The target is the FlgN protein from Proteinivoraceae: MREIYIKKMAENLKEQTKGYKELLKYSEEKRAALVLAKMEALDSIIQQEEELIKKLGAFELERLEIQKNLANALNIPHEDLRWENLKNILKKEEQQHLQGITEELRKVIEKIADVNALNKKLLDQSLKMVQLSLNTIAGEEEKIYSKTPKPKGKGGSFLDIKA

The starting binder is a nanobody, numbered sequentially along its chain: QVQLVESGGGLVQTGDSLRLSCAASGRTFSIFTMGWFRQAPGKERELVAAINWILRITYYADFAKGRFTISRDNAKNMLYLRMSSLKPEDTAVYYCAASRSFFLLTSPDEVDYWGQGTQVTVSS

The two are predicted to dock like this:
């Protein structure tokens, strides 16, 4: 019973890690698209991100249910969903196994955060250059031919500048 | 390097509604999960609701389901807790919380940043 839920937790965390590695790949592809001003490629990448984000959300809710079930199997109050309490009760091998998986996941998430910060800076710089170009054109002839590279701002994009 | 400032607390009557707000500032771009916790006198801090706005999922403590709604305005870096059908047992200091973890924030031990808290008092 307990062993089943520990196995399910490890499987869930591995699937989350795989999904976040895929998300990192998209974040890096967005950086390349921003550098090359490839707006159609950027839209495609954002759509793929959205589907992956939905999948990851489902895995995270599943992780909470697995944690609750594990607490119940150990006769711990499930209102207290403290990972630290569960880790203290696990066998040493189980604890080390789960810690290894979560450390890999943490590293991937940190890389995503770094790439997203760079992507935000690149987008901000591109918007400033477009605004300067528009001001010059508007001051001379009010003629605007440039296509502004701008990500579609539907929620869940790591390129949301307001974040 | 993240500051959280709560507002919207106060004295209300049983059955009333109240909206708590939390303004986040500083290095917020790497904060994906936030939540509301509460602490009644003599009790430990307990989860009220958590949100991960990148994954667009929420989680509620049992006492909050159906009465409370957590939400975020990403453009303003604001977190909200709308509380309805308030009861005297909801009386507590309410804390905004944030974590650098990607997991939903369900435990006080996983919180990296706390606000100062805002008092909610529900009279009979």
């Amino acid at each position: 019973m307990r062993e089943i839920y520990i196995k399910k937790m490890a499987e869930n965390l591995k699937e989350q890690t795989k999904g976040y590695k895929e998300l990192l790949k998209y974040s890096e592809e967005k950086r390349a698209a921003l550098v090359l001003a490839k707006m159609e490629a950027l839209d495609s990448i954002i759509q793929q991100e959205e589907e992956l984000i939905k999948k990851l959300g489902a895995f995270e809710l599943e992780r909470l249910e697995i944690q609750k079930n594990l607490a119940n199997a150990l006769n711990i109050p499930h209102e207290d969903l403290r990972w630290e309490n569960l880790k203290n009760i696990l066998k040493k091998e189980e604890q080390q196994h789960l810690q290894g998986i979560t450390e890999e996941l943490r590293k991937v998430i940190e890389k995503i955060a770094d790439v997203n910060a760079l992507n935000k800076k690149l987008l901000d710089q591109s918007l400033k250059m477009v605004q300067l170009s528009l001001n010059t054109i508007a001051g001379e002839e009010e003629k605007i031919y440039s296509k502004t590279p701008k990500p579609k701002g539907k929620g869940g994009s790591f390129l949301d500048i307001k974040a | 390097q993240v500051q959280l400032v709560e507002s919207g607390g106060g004295l209300v009557q049983t059955g009333d509604s109240l909206r708590l707000s939390c303004a986040a500032s500083g290095r917020t771009f790497s904060i994906f999960t936030m939540g509301w916790f509460r602490q009644a006198p003599g009790k430990e801090r307990e989860l009220v609701a958590a949100i991960n706005w990148i994954l667009r999922i929420t989680y509620y403590a049992d006492f909050a389901k159906g009465r409370f709604t957590i939400s975020r305005d990403n453009a303003k870096n604001m977190l909200y807790l709308r509380m309805s059908s308030l009861k005297p047992e909801d009386t507590a200091v309410y804390y905004c919380a944030a974590s650098r973890s990607f997991f939903l924030l369900t435990s006080p031990d996983e919180v990296d940043y706390w606000g100062q808290g805002t008092q909610v008092t529900v009279s009979s």

All structures and binding effects described here were predicted in silico, not measured.

## Variant 1: F29H and L105D

With F29H in CDR1 and L105D in CDR3, the binder outperformed the starting design in silico and became the current lead. His29 kept the phenylalanine's contact with target Ala117. Binder Leu105 had lacked a steady partner, whereas Asp105 formed a salt bridge with target Arg63, hydrogen-bonded to Gln67 and lay against Leu64. These polar pairings plausibly outweighed repulsion from nearby target Glu60. However, the pose also shifted, bringing binder Phe32 onto target Ile109 and Ala113, and neither edit was tested alone.

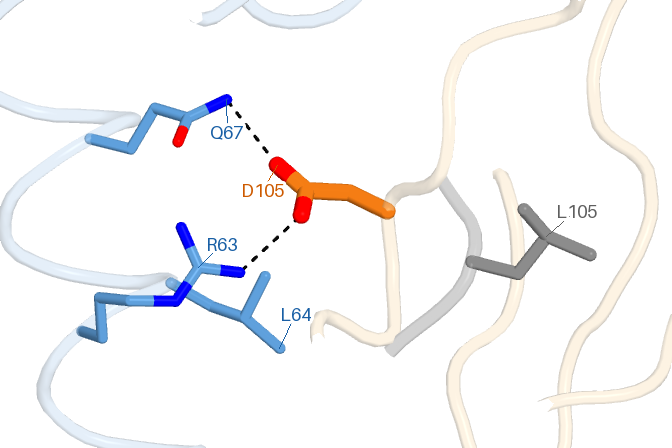
L105D beside Arg63, Leu64 and Gln67, with the old side chain gray, the new one orange and target residues blue. Throughout, dashed lines are the polar contacts of just the one model drawn; some don't hold up in repeat predictions, and the text doesn't count them.

## Variant 2: I54A, F102L and D109L

Combining I54A in CDR2 with F102L and D109L in CDR3 gave a large predicted loss. Ala54 no longer grazed target Leu23, and Leu102 kept target Ile109 but lost Tyr20. Although binder Leu109 reached target Glu84, the pose shifted and CDR2 gave up other contacts. Shrinking two hydrophobic side chains may have loosened the fit.

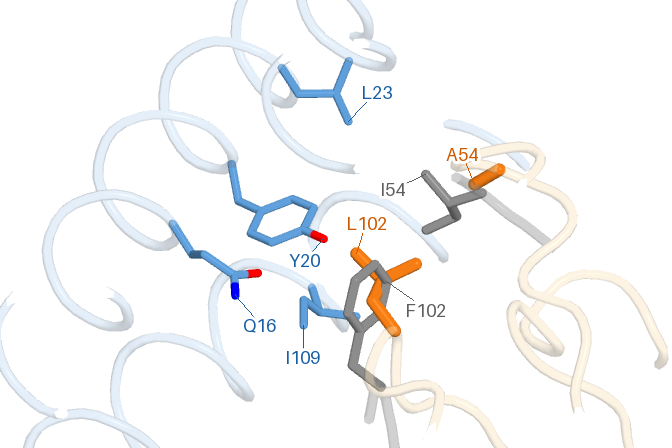
F102L and I54A with target Gln16, Tyr20, Leu23 and Ile109.

## Variant 3: T106L

The CDR3 edit T106L produced a predicted gain and was carried forward. Thr106 had made no steady contact, and Leu106 only brushed target Arg82. Binder Tyr59 gained a hydrogen bond to that arginine, while binder Leu55 lost contact with target Glu60. The leucine's own contact explains little, so the benefit may have been indirect.

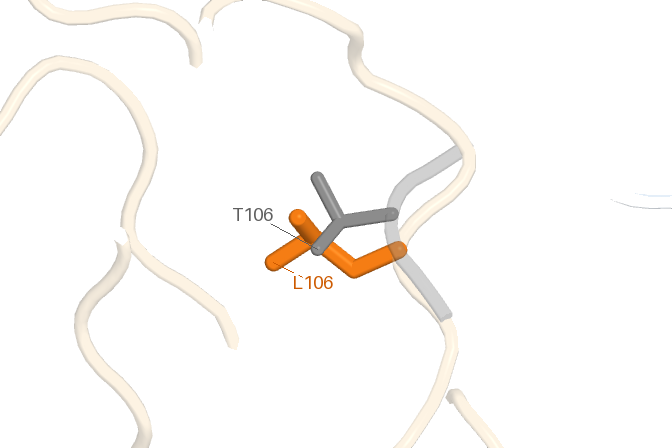
T106L, with no target residue close enough to be drawn.

## Variant 4: L55I, F103W and S107G

L55I in CDR2, together with F103W and S107G in CDR3, left predicted binding about unchanged, and the current lead stayed. Ile55 lost target Gly57, Trp103 lost target Thr102, and Gly107 only skimmed target Arg82. That arginine exchanged its hydrogen bond with binder Tyr59 for a salt bridge with binder Glu110, so losses and gains may have balanced.

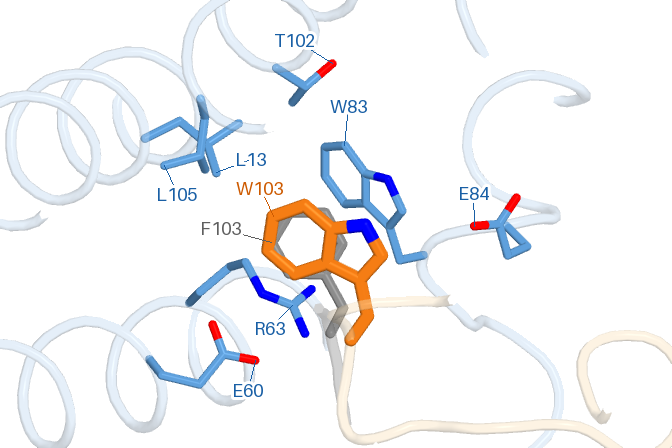
F103W among target Leu13, Glu60, Arg63, Trp83, Glu84, Thr102 and Leu105.

## Variant 5: F103W

On its own, F103W matched the current lead in silico and was not kept. Phe103 had nestled among target Leu13, Arg63, Trp83, Thr102 and Leu105, and tryptophan retained all but Leu105. This largely hydrophobic pocket apparently accepted a bigger ring without rewarding it.

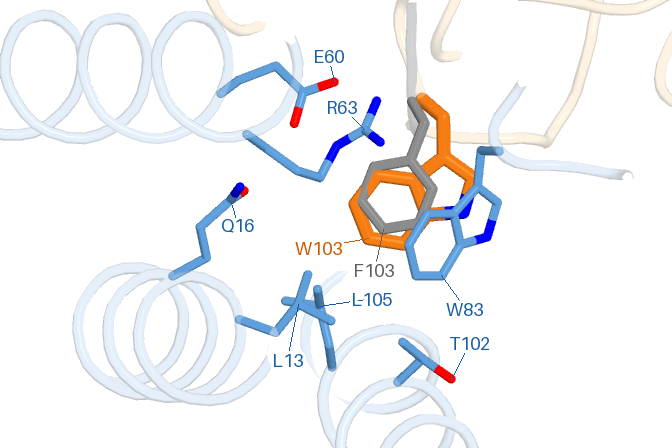
F103W with target Leu13, Gln16, Glu60, Arg63, Trp83, Thr102 and Leu105.

## Variant 6: L55I

L55I alone made no real predicted difference and was set aside. Like leucine, Ile55 rested against target Tyr20, Leu56 and Gly57, and it also reached Glu60. The two isomers are similarly sized and hydrophobic, which probably made them interchangeable here.

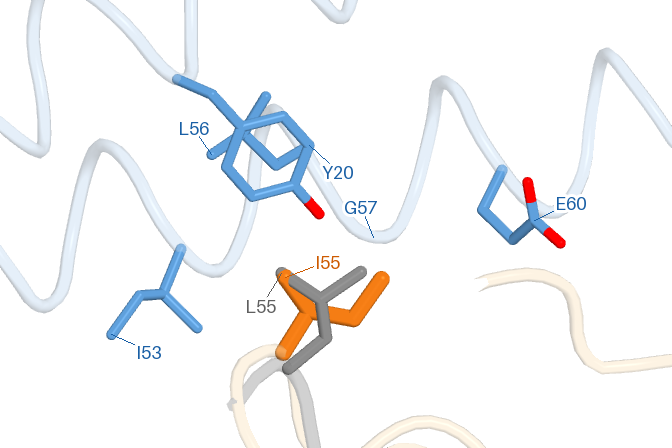
L55I near target Tyr20, Ile53, Leu56, Gly57 and Glu60.

## Variant 7: H29W and F32W

The CDR1 pair H29W and F32W performed on a par with the current lead in silico and was not adopted. Trp29 lost the histidine's contact with target Ala117. Trp32 merely grazed target Ala113, where phenylalanine had covered both it and Ile109. These CDR1 contacts therefore seemed to contribute little.

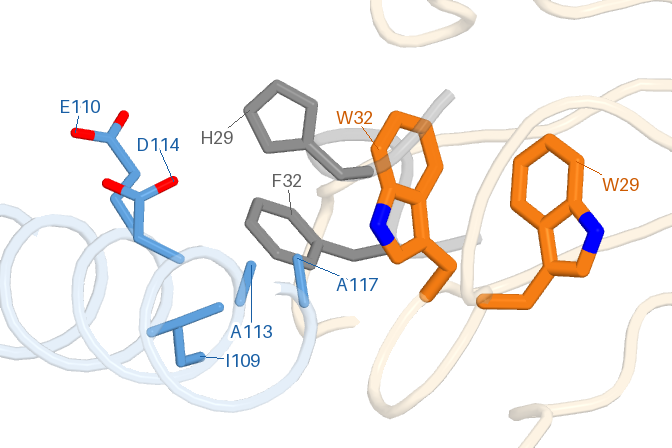
F32W and H29W with target Ile109, Glu110, Ala113, Asp114 and Ala117.

## Variant 8: F32Y and R56G

A predicted loss followed F32Y in CDR1 and R56G in CDR2. Tyr32 preserved the contacts with target Ile109 and Ala113, but Gly56 abolished the salt bridge to target Glu50. Binder Tyr59 also lost its hydrogen bond. Removing the charge pair was the likelier cause, although glycine may also have loosened the loop.

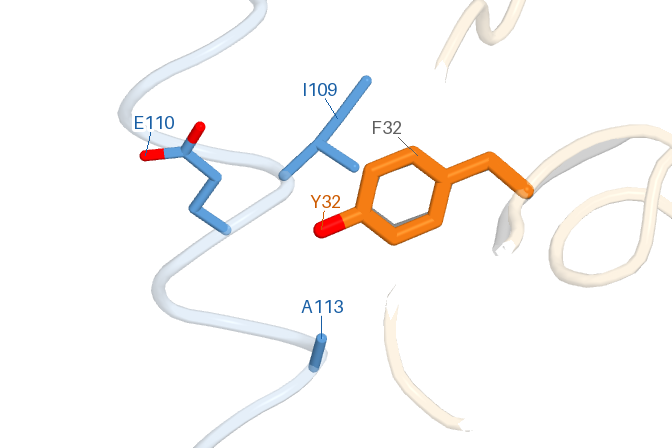
F32Y beside target Ile109, Glu110 and Ala113.

## Variant 9: F32Y, L55F and F103W

The variant carrying F32Y, L55F and F103W underperformed by a wide margin in silico. Tyr32 slipped off target Ile109, and Trp103 lost target Thr102. Phe55 kept target Tyr20 but left Leu56 and Gly57 for Leu23, while hydrogen bonds to target Arg82 and His78 disappeared. Since F103W alone had been neutral, suspicion fell on the ring at 55 or the combined bulk.

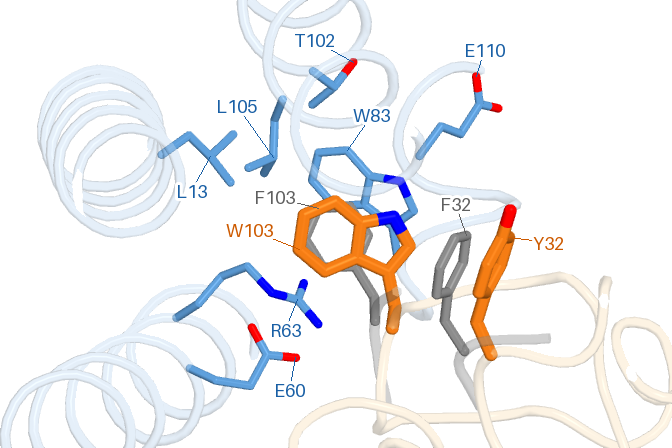
F103W and F32Y with target Leu13, Glu60, Arg63, Trp83, Thr102, Leu105 and Glu110.

## Variant 10: L55S and F103L

Pairing L55S with F103L brought a predicted loss. Ser55 gave up target Tyr20 and Leu56, making only glancing contact with Ile53 and Gly57, and the neighboring salt bridge to target Glu50 broke. Leu103 kept target Arg63 and Trp83 but no longer reached Leu13, Thr102 or Leu105. Both smaller side chains probably left hydrophobic surface uncovered.

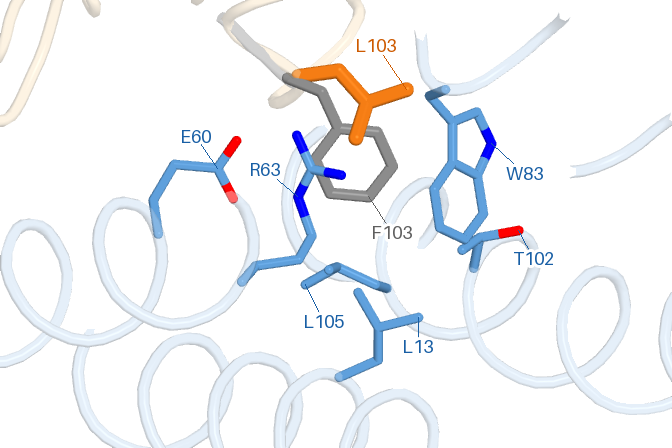
F103L among target Leu13, Glu60, Arg63, Trp83, Thr102 and Leu105.

## Variant 11: L55Q and F103L

L55Q with F103L underperformed the current lead in silico. Gln55 retained the leucine's contacts, reached target Glu60 and hydrogen-bonded to target Gln16 and Tyr20. Leu103 again touched only target Arg63 and Trp83. An underfilled pocket could explain the result, though burying a polar amide carries its own desolvation cost.

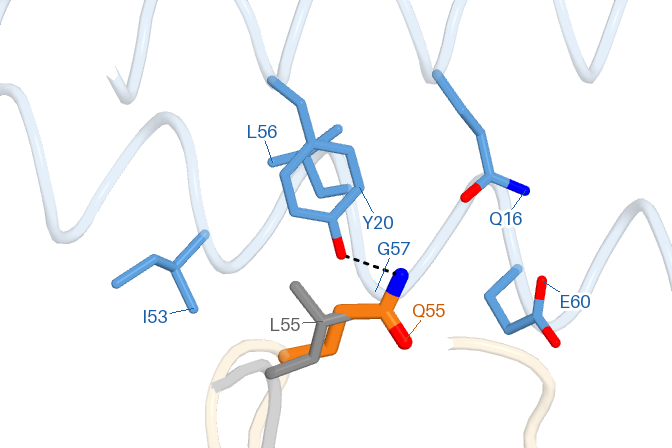
L55Q with target Gln16, Tyr20, Ile53, Leu56, Gly57 and Glu60.

## Variant 12: I54V, F102L and F103M

Together, I54V, F102L and F103M gave a predicted loss. Val54 still grazed target Ile53, and Leu102 held target Tyr20 and Ile109. Met103, like leucine before it, lost target Leu13, Thr102 and Leu105. The recurring pattern suggested that this pocket needed an aromatic ring, although no variant isolated its removal.

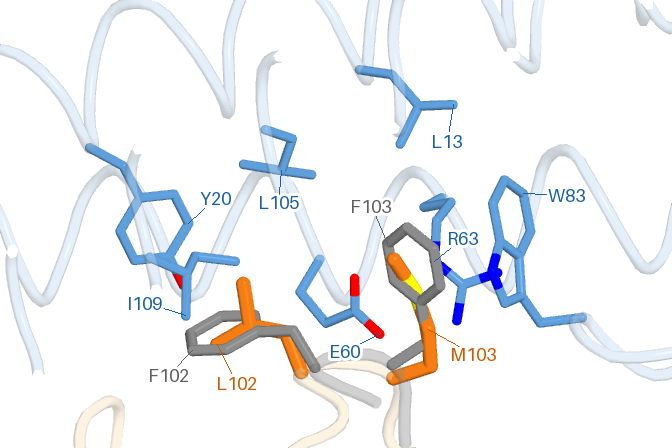
F103M and F102L with target Leu13, Tyr20, Glu60, Arg63, Trp83, Leu105 and Ile109.

## Variant 13: S30H, I54L and E110D

With S30H in CDR1, I54L in CDR2 and E110D in CDR3, the binder outperformed in silico and became the current lead. His30 hydrogen-bonded to target Asp114, where serine had lacked a steady partner. Leu54 extended a light contact with target Ile53 to Tyr20, Leu23 and Asn116. Binder Asp110 stayed against target Glu84, now with the like charges close together. The new hydrogen bond and broader coverage may both have helped, but their shares could not be separated.

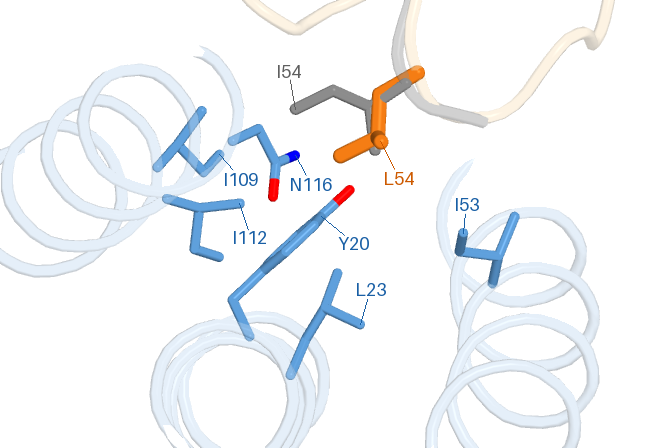
I54L among target Tyr20, Leu23, Ile53, Ile109, Ile112 and Asn116.

## Variant 14: L55Y and S107D

L55Y and S107D resulted in a large predicted loss. Tyr55 kept target Leu56 and Gly57, reached Glu60 and hydrogen-bonded to Tyr20, but neighboring binder Ile57 lost Glu60. Serine 107 had sat against target Arg82, whereas Asp107 only brushed Arg82, Glu84 and Asn85, forming no salt bridge. Binder Tyr59 also lost its hold on Arg82. Crowding at 55 or added negative charge near Glu84 could have been responsible.

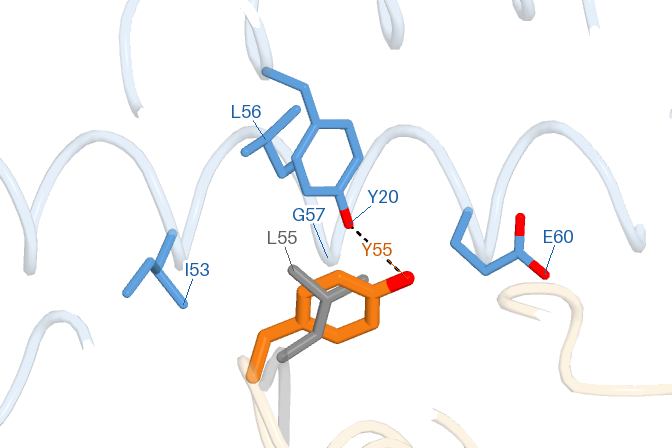
L55Y beside target Tyr20, Ile53, Leu56, Gly57 and Glu60.

## Variant 15: D110S

D110S was about neutral in silico, so the current lead stood. Ser110 kept the contact with target Glu84 while removing the like-charge pairing. That repulsion was perhaps mild, or its relief was offset as binder Tyr59 eased away from target Arg82.

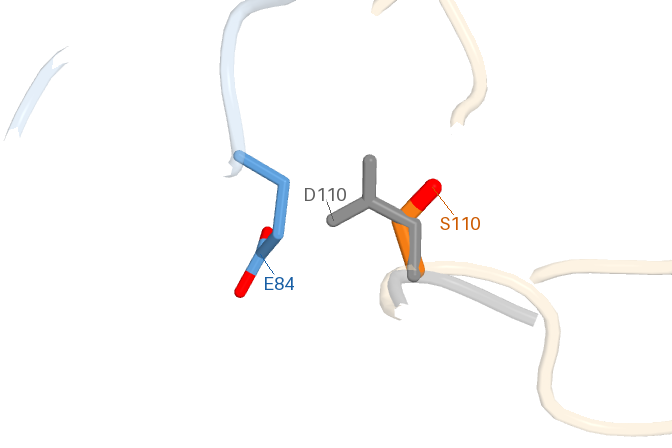
D110S next to target Glu84.

## The overall best design

Variant 13 was the overall best, far outperforming the starting design in silico, with a confidently modelled interface. It carried F29H, S30H, I54L, L105D, T106L and E110D.

Its sequence: QVQLVESGGGLVQTGDSLRLSCAASGRTHHIFTMGWFRQAPGKERELVAAINWLLRITYYADFAKGRFTISRDNAKNMLYLRMSSLKPEDTAVYYCAASRSFFLDLSPDDVDYWGQGTQVTVSS

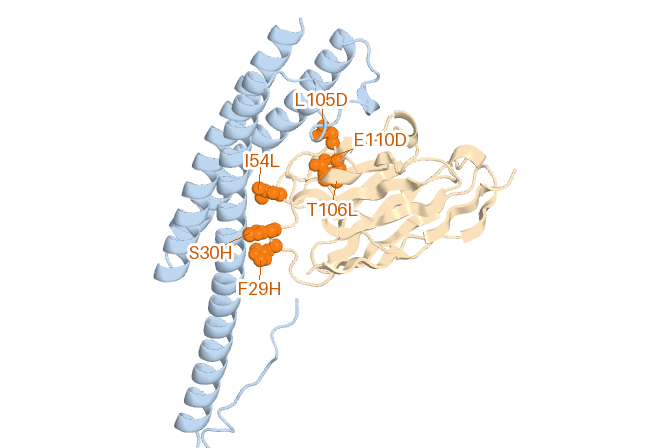
The whole final complex, with the target pale blue, the binder pale orange and side chains that differ from the start as orange spheres.

## What this target wants from a binder

The predictions favored a hydrophobic center held by CDR3 and CDR2. Binder position 103 suited phenylalanine or tryptophan, in the pocket formed by target Leu13, Arg63, Trp83, Thr102 and Leu105. Position 55 suited leucine or isoleucine against target Leu56 and Gly57. The best design also kept Phe102 on target Tyr20 and Ile109, with the unedited Ile57 and Leu104 around target Glu60.

Around that center, the favored designs had complementary polar partners: binder Arg56 for target Glu50, Asp105 for Arg63 and Gln67, His30 for Asp114, and Tyr59 for Arg82. Leucine at 106 was the only predicted gain traced to a single edit, while position 110 accepted serine as readily as aspartate.

The predictions argued against shrinking 102 or 103, removing Arg56, placing aromatic or polar residues at 55, and introducing aspartate at 107. Each warning came from combined edits, so it applies more firmly to those combinations than to any one residue.